# Designing a nanobody against a DUF192 domain-containing protein

The target is a DUF192 domain-containing protein from a Gammaproteobacteria bacterium.

Target sequence: MLTMMMSSLRGVALALLMSMLPLAVAQSEQILDLASFPRGTLRVESARGPHQFEVWIADDENRQRQGLMYVRDLPANQGMLFINPEPRPSSFWMKNTYIALDMLFIDARGRIVAIYPERKPLSLTPVGPDTPVLGILELRGGEAAARGIRRGDRVVHPAFR

Starting nanobody: QVQLVETGGGLVQPGGSLRLSCTASGFKFSWRALTWYRQAPGKQRELVAVIMPNGNDTNYTDSVRGRFTISRDNTKNMVYLQMNSLKPEDTAVYYCNVDNDSSWGQGTQVTVSS

In silico complex, binder last:
């Protein structure tokens, strides 16, 4: 009776070792599929009129770390909106980013406080204003200039007041 | 106001090592990316290494990858550059910086010479 129970305990220990394999699969989830990101729309109100974009939402640390890394094409009417849990200074780079991007930094009221246009693919130079921001909008490089989007313009999205 | 103070430079032989330190103040250190740049005589200032706020995301220019290591201590507001296997072409004034800010410290001279 006791020997059979010890044999069952060895089987349980082996099953516990087999259960360690899912941890390796869980670590592979650090490379997220862009299709898994929440989607939304936003509008930028410029002197040349409104501009609507379809955006992926990066609202947690893992999504924000990946951003638009590995993306090879970004349509002119699409982008990514990064949303901080609260206003804070934020630093952004072009690590593993193959396309040129415009980076628009947005305060809690939806005002664009800084634009870093046409960030060079794979550039490691980090950018960001010292002022607190709630959101960052990444667009195809050159899109802000082409649409006449400027610092001071308002971004309309539920994240901003 | 942003203040950056670099230390740890000096004269070293090829193959030697140095550890640079930067004390930073006047901004929210733990939220910002920190960088090391260098400027050799007659050359433009170039990025050497970058470290993101979480301390885990780093990158390097190709000429130093595998030889230099950037790190940070958010509790002390310090960023470091460990430089190993130094070469004469690493001779430069080294600067730390916060993001792409225009505020610069005095820098620290690194000279690699036999």
């Amino acid at each position: 009776m006791l020997t059979m129970m010890m044999s069952s305990l060895r089987g349980v220990a082996l099953a516990l070792l087999m259960s360690m394999l899912p941890l390796a699969v869980a670590q592979s989830e650090q490379i997220l599929d862009l299709a898994s990101f929440p989607r939304g729309t936003l509008r930028v109100e410029s002197a040349r009129g409104p501009h609507q974009f379809e955006v992926w939402i990066a609202d947690d640390e893992n999504r924000q770390r990946q951003g638009l890394m590995y993306v090879r094409d970004l349509p002119a009417n699409q982008g990514m909106l990064f949303i901080n849990p609260e206003p804070r200074p934020s630093s952004f780079w072009m690590k593993n980013t193959y396309i040129a991007l415009d980076m628009l930094f947005i305060d809690a009221r939806g005002r664009i406080v800084a634009i870093y246009p046409e960030r060079k693919p794979l550039s490691l130079t980090p950018v960001g204003p010292d002022t607190p921001v709630l959101g960052i909008l990444e667009l195809r490089g050159g899109e802000a200039a082409a649409r006449g989007i400027r610092r001071g313009d308002r971004v309309v999205h539920p994240a901003f007041r | 106001q942003v203040q950056l103070v670099e230390t740890g430079g000096g004269l070293v032989q090829p193959g030697g090592s140095l550890r640079l330190s930067c004390t930073a103040s006047g901004f929210k250190f733990s939220w910002r990316a920190l960088t090391w740049y260098r400027q050799a005589p007659g050359k433009q200032r170039e990025l050497v290494a970058v470290i993101m706020p979480n301390g885990n995301d780093t990158n390097y220019t190709d000429s130093v990858r595998g030889r230099f290591t950037i790190s940070r201590d958010n509790t002390k507001n310090m960023v470091y550059l460990q430089m190993n296997s130094l070469k004469p072409e690493d001779t430069a004034v080294y600067y730390c910086n916060v993001d792409n800010d225009s505020s610069w410290g005095q820098g620290t001279q690194v000279t690699v010479s036999s």

The site consists mostly of loops. One target stretch presents R88, P89, S91 and W93, another runs from L124 to D130, and a helix contributes R65. Numbering is sequential along each chain rather than by an antibody scheme. All structures here, and all judgments of whether a mutation strengthens, weakens or preserves binding, are computed rather than measured.

## Round 1: T35L, M52V, N100L

In the starting binder, T35 rests on target P126 and M52 on S91 and W93. Binder N100 touches T125 and shares a backbone hydrogen bond with P126. The variant ranks far worse and is dropped. It cannot be placed reliably on the target, so contacts cannot tell us which mutation is responsible.

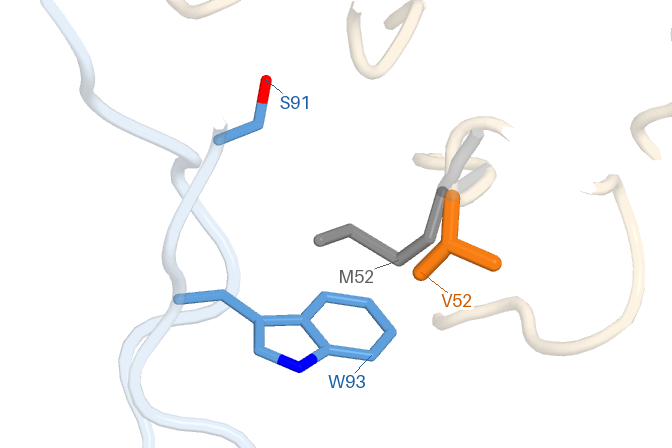
M52V laid onto the earlier pose, with the old side chain gray, the new one orange, and target S91 and W93 blue. Here and below, any dashes link polar atoms that lie close in one sampled model; the text counts only contacts that most of the models share.

## Round 2: R32Y, T58W

Binder R32, in CDR1, forms a salt bridge with target D130 and a hydrogen bond to the G128 backbone. In CDR2, T58 grazes W93 and K95. The ranking is essentially unchanged, and the start remains the running best. Y32 lies against P89 and hydrogen-bonds to D130, W58 stays peripheral, and binder W31 loses target R88. A positive charge at position 32 appears dispensable.

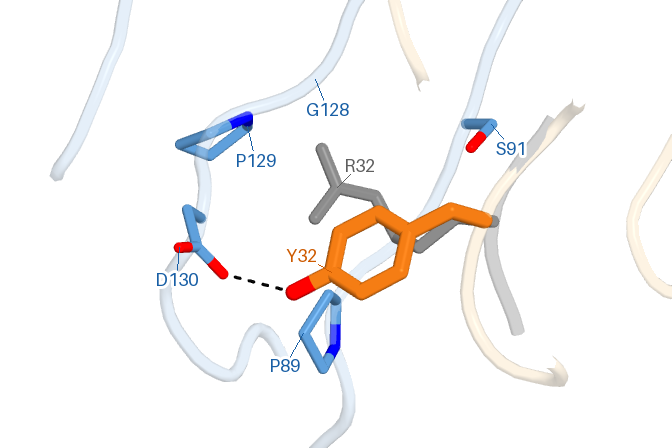
R32Y beside target P89, G128 and D130.

## Round 3: R32Y, V50W

Binder R32, the partner of D130, again becomes tyrosine, while V50, which sits against target W93, L124 and P126, becomes tryptophan. The modelled interface deteriorates sharply, leaving no dependable pose, and the pair is discarded. Since Y32 is tolerated in round 2, the likely cause is an indole too bulky for the valine's space.

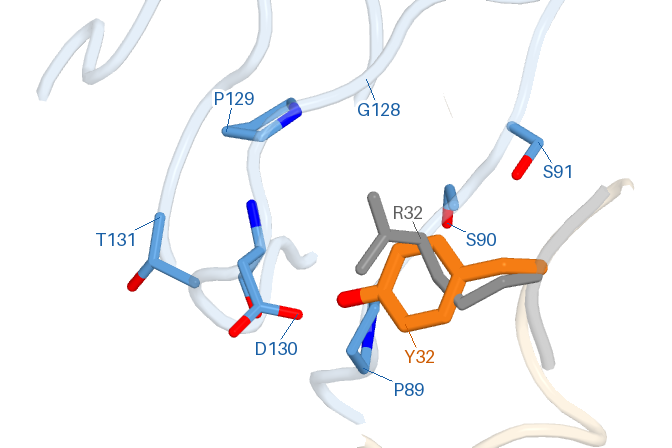
R32Y laid onto the earlier pose near target P89, G128 and D130.

## Round 4: W31Y, R32N

Binder W31 lies against target R88 and P89, while R32 reaches G128 and D130. This variant ranks about level with the start and is not adopted. Y31 keeps the tryptophan's contacts, suggesting that a smaller aromatic ring suffices. N32 only brushes S91.

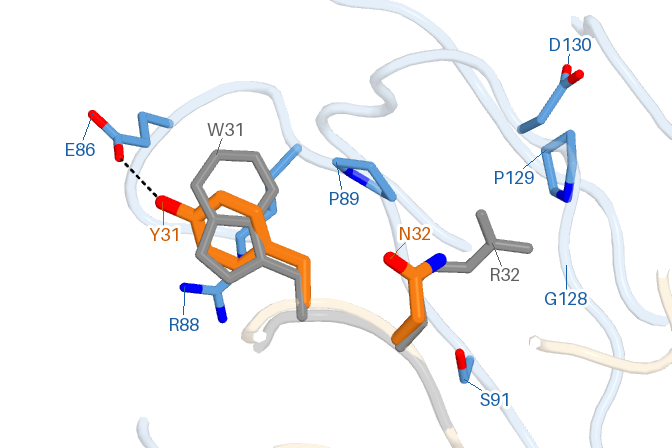
W31Y and R32N with target R88, P89, S91 and D130.

## Round 5: K28T, D99N

Binder K28 has no lasting target contact. D99, in CDR3, hydrogen-bonds to target S91 and touches V127. The modelled interface improves, making this the running best. T28 makes no steady contact either, while N99 keeps V127 and hydrogen-bonds to the G128 backbone. An amide can donate a hydrogen bond where a carboxylate cannot, which may help, although neither mutation is tested alone.

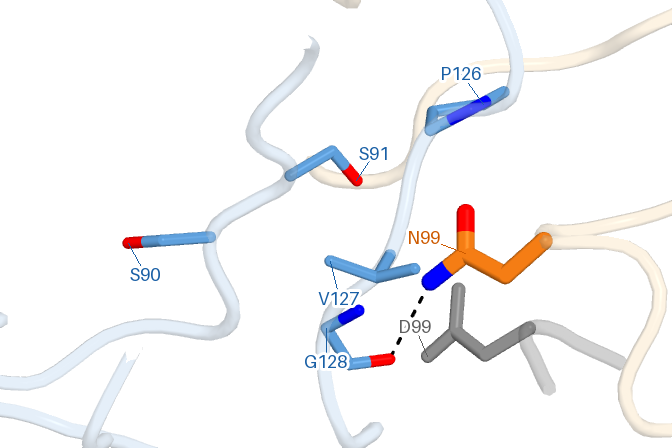
D99N with target S91, V127 and G128.

## Round 6: R32Y, A33V, N99Y

Binder A33 touches target P126 and makes a backbone hydrogen bond to S91. R32 engages G128 and D130, and N99 engages V127 and G128. The result is expected to be a much weaker binder and is set aside. Its pose is uncertain, but crowding at position 33 or 99 is plausible.

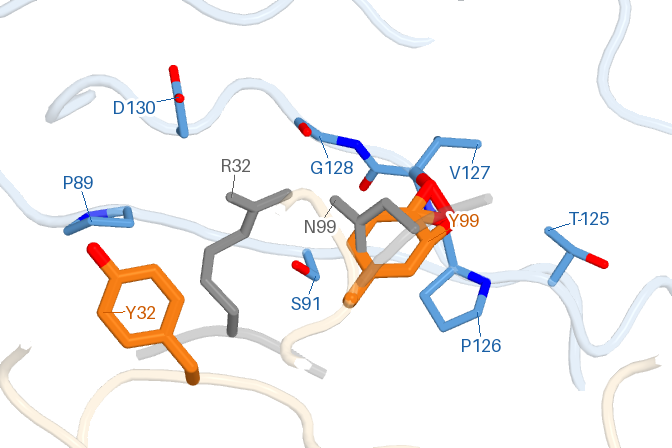
N99Y and R32Y near target V127, G128 and D130.

## Round 7: V50L, N99I

In the running best, V50 contacts target W93 and P126, while N99 contacts V127 and G128. Changing both gives a far worse ranking and no trustworthy placement, so neither is kept. Isoleucine cannot make side-chain hydrogen bonds and leucine needs more room than valine; either could matter.

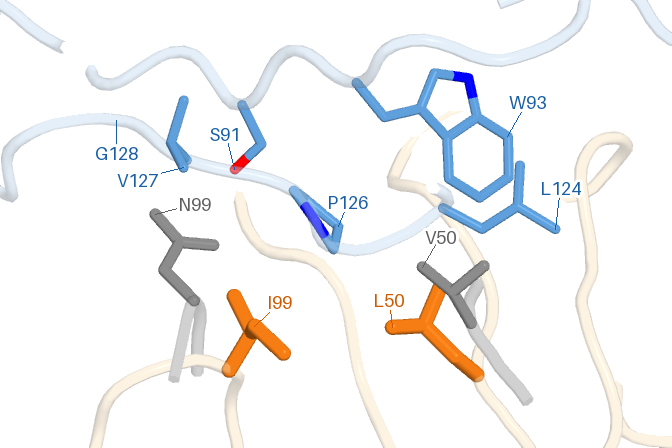
N99I and V50L with target W93, P126, V127 and G128.

## Round 8: F27E, W31D, V50L

Binder F27 makes no steady target contact, W31 covers R88 and P89, and V50 meets W93 and P126. Predicted binding weakens greatly, and the running best stands. No reliable pose emerges. Losing the ring at 31, disturbing CDR1 with added charge and enlarging position 50 are all possible causes.

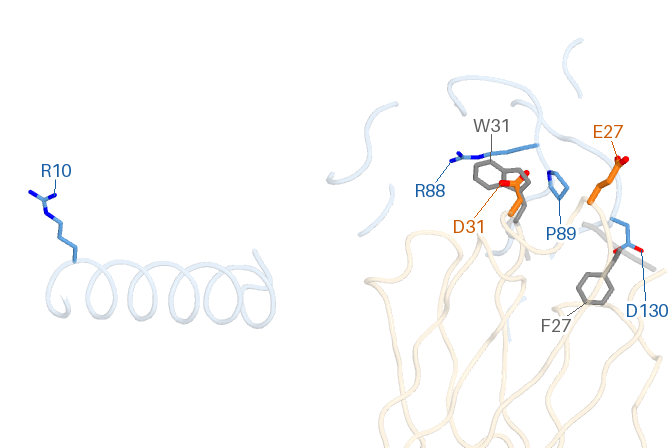
W31D and F27E with target R88, P89 and D130.

## Round 9: T58R, N59F, D101L

Binder T58 skims target W93 and K95, N59 rests on W93 and L124, and D101 has no regular target partner. The variant ranks far worse and is rejected. F59 keeps the same neighbours, R58 grazes K95, and L101 stays out of contact. These contacts do not explain so large a loss.

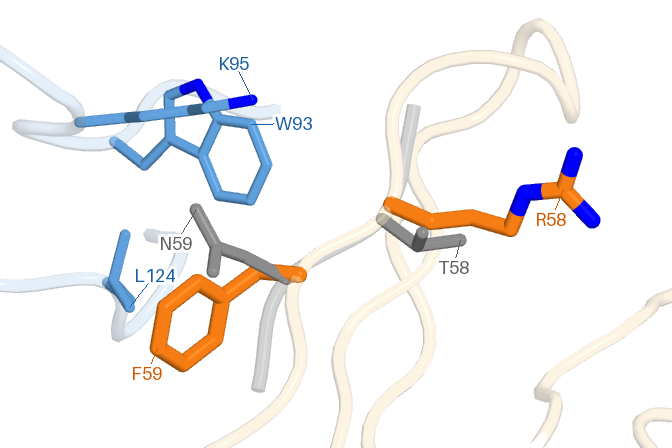
N59F and T58R beside target W93, K95 and L124.

## Round 10: F27M, A33D, T58I

Of these binder residues, only A33 is closely engaged, with target S91 and P126. F27 lacks steady contact and T58 is marginal. The modelled interface deteriorates severely, and nothing is carried forward. Without a credible pose, we can only suspect the cost of forcing a carboxylate into alanine's place.

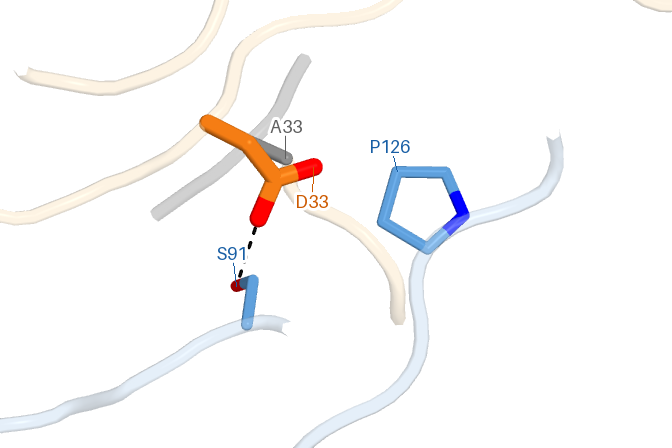
A33D with target S91 and P126.

## Round 11: R32I, A33L, T35V

Binder R32 bonds to target G128 and D130, A33 bonds to S91, and both A33 and T35 touch P126. A far weaker binder is expected, so the running best is unchanged. The pose is unresolved. As in rounds 6 and 10, position 33 grows, hinting at limited room, though other mutations always accompany it.

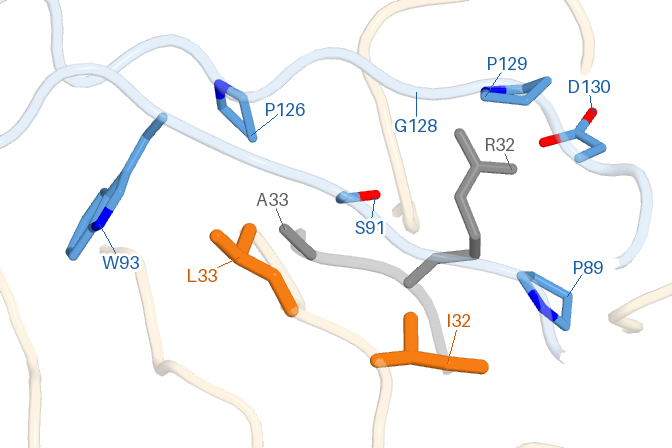
A33L and R32I near target S91, P126 and D130.

## Round 12: W31F, R32L, T35Y

These CDR1 mutations replace W31 on target R88 and P89, R32 on G128 and D130, and T35 on P126. The design ranks far worse and is dropped.

The pose shifts: F31 retains only R88, L32 touches P89, and Y35 rests on P126 and bonds to its backbone. Binder M52 gains P126 and D57 gains a salt bridge to K95, but L47 loses L124, V50 loses W93, and N99 loses G128. The bulky Y35 may push the binder out of register.

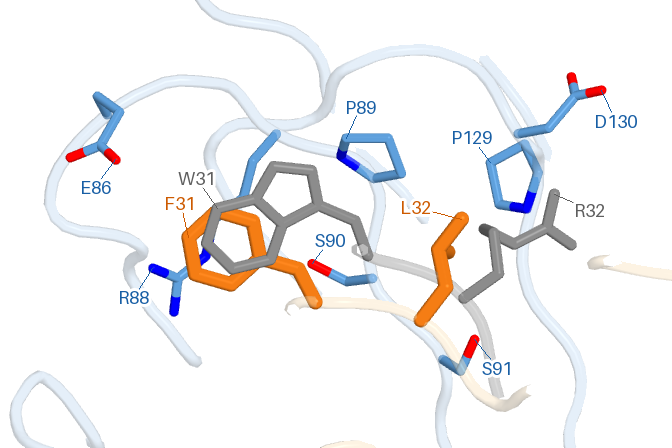
R32L and W31F with target R88, P89 and D130.

## Round 13: R32N

Binder R32 now changes alone, giving up the side chain that pairs with target D130 and reaches G128. The modelled interface improves, and N32 joins T28 and N99 in the running best. Both N32 and T28 now hydrogen-bond to D130. The shorter side chain may let CDR1 settle closer to that aspartate. The level result in round 4 involves different residues at 28, 31 and 99, so the benefit probably depends on context.

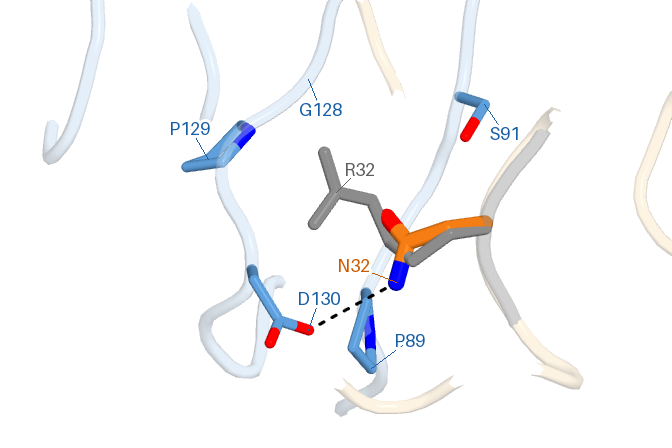
R32N beside target G128 and D130.

## Round 14: W31Y, L34M, G55N

Binder W31 still lies on target R88 and P89, while L34 and G55 have no persistent target contact. The variant ranks better and becomes the running best. Y31 preserves both contacts, M34 makes none, N55 reaches target R65, and binder M52 adds F92. A broader CDR2 footprint may explain the gain, but the mutations' effects cannot be separated.

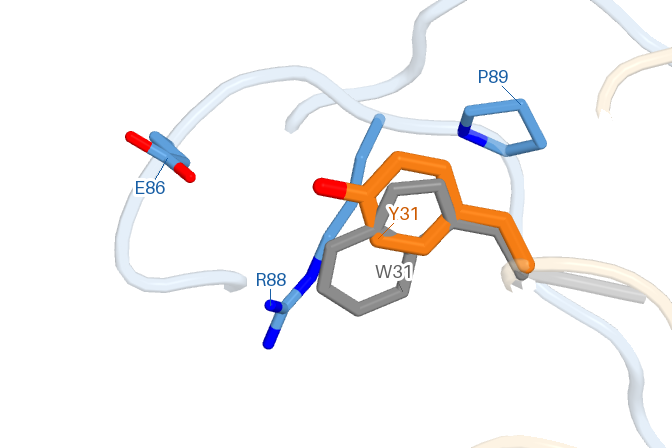
W31Y with target E86, R88 and P89.

## Round 15: S30R, D101S

Neither binder S30 nor D101 steadily touches the target. Predicted binding is about the same, and the running best is retained. The new residues also stay out of contact, which may explain their small effect. Elsewhere, binder T28 gains P89 and N100 regains its backbone bond with P126.

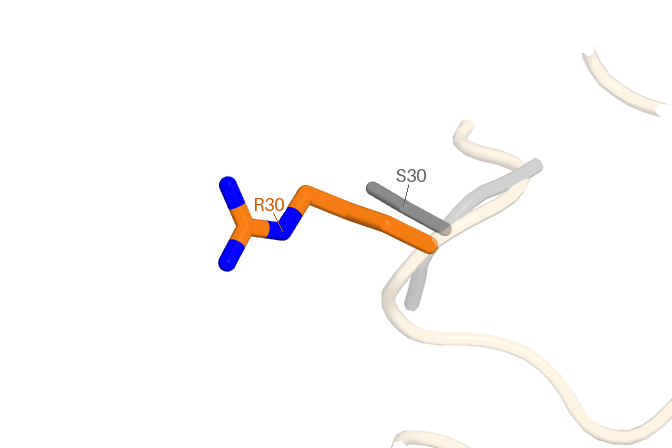
S30R, with no target residue close enough to draw.

## The resulting design: K28T, W31Y, R32N, L34M, G55N, D99N

The overall best comes from round 14. It ranks far better than the start, and its interface is predicted with confidence.

Final sequence: QVQLVETGGGLVQPGGSLRLSCTASGFTFSYNAMTWYRQAPGKQRELVAVIMPNNNDTNYTDSVRGRFTISRDNTKNMVYLQMNSLKPEDTAVYYCNVNNDSSWGQGTQVTVSS

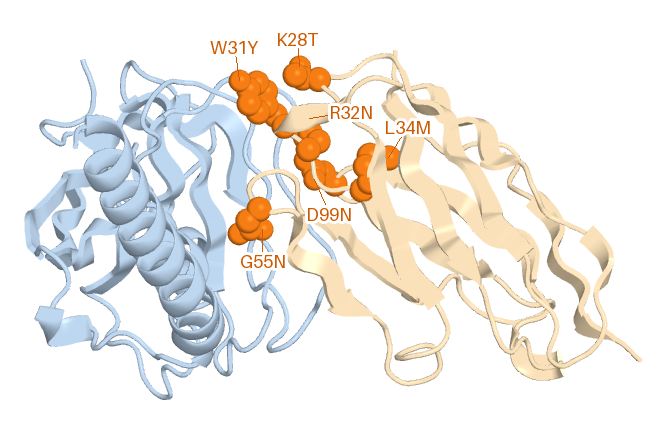
The final complex, with the target pale blue, the binder pale orange and the mutated side chains as orange spheres.

## What this target wants from a binder

The predictions favor a closely fitted centre. Binder A33, T35 and V50 surround target P126, while V50, M52, D57 and N59 meet W93, and L47 touches L124. Small side chains appear to suit 33, 35 and 50, with nonpolar packing at 47 and 52.

Around that centre, they favor an aromatic ring at binder position 31 against R88 and P89, and compact, neutral hydrogen-bonding residues: T28 and N32 for target D130, and N99 for S91 and G128. Target R65 is met by binder N55 and a salt bridge from D57.

The predictions argue against enlarging binder positions 33, 35 or 50, or putting a bulky hydrophobic residue at 99. Every such variant ranks far worse, although each carries several mutations, so no single one is proven responsible.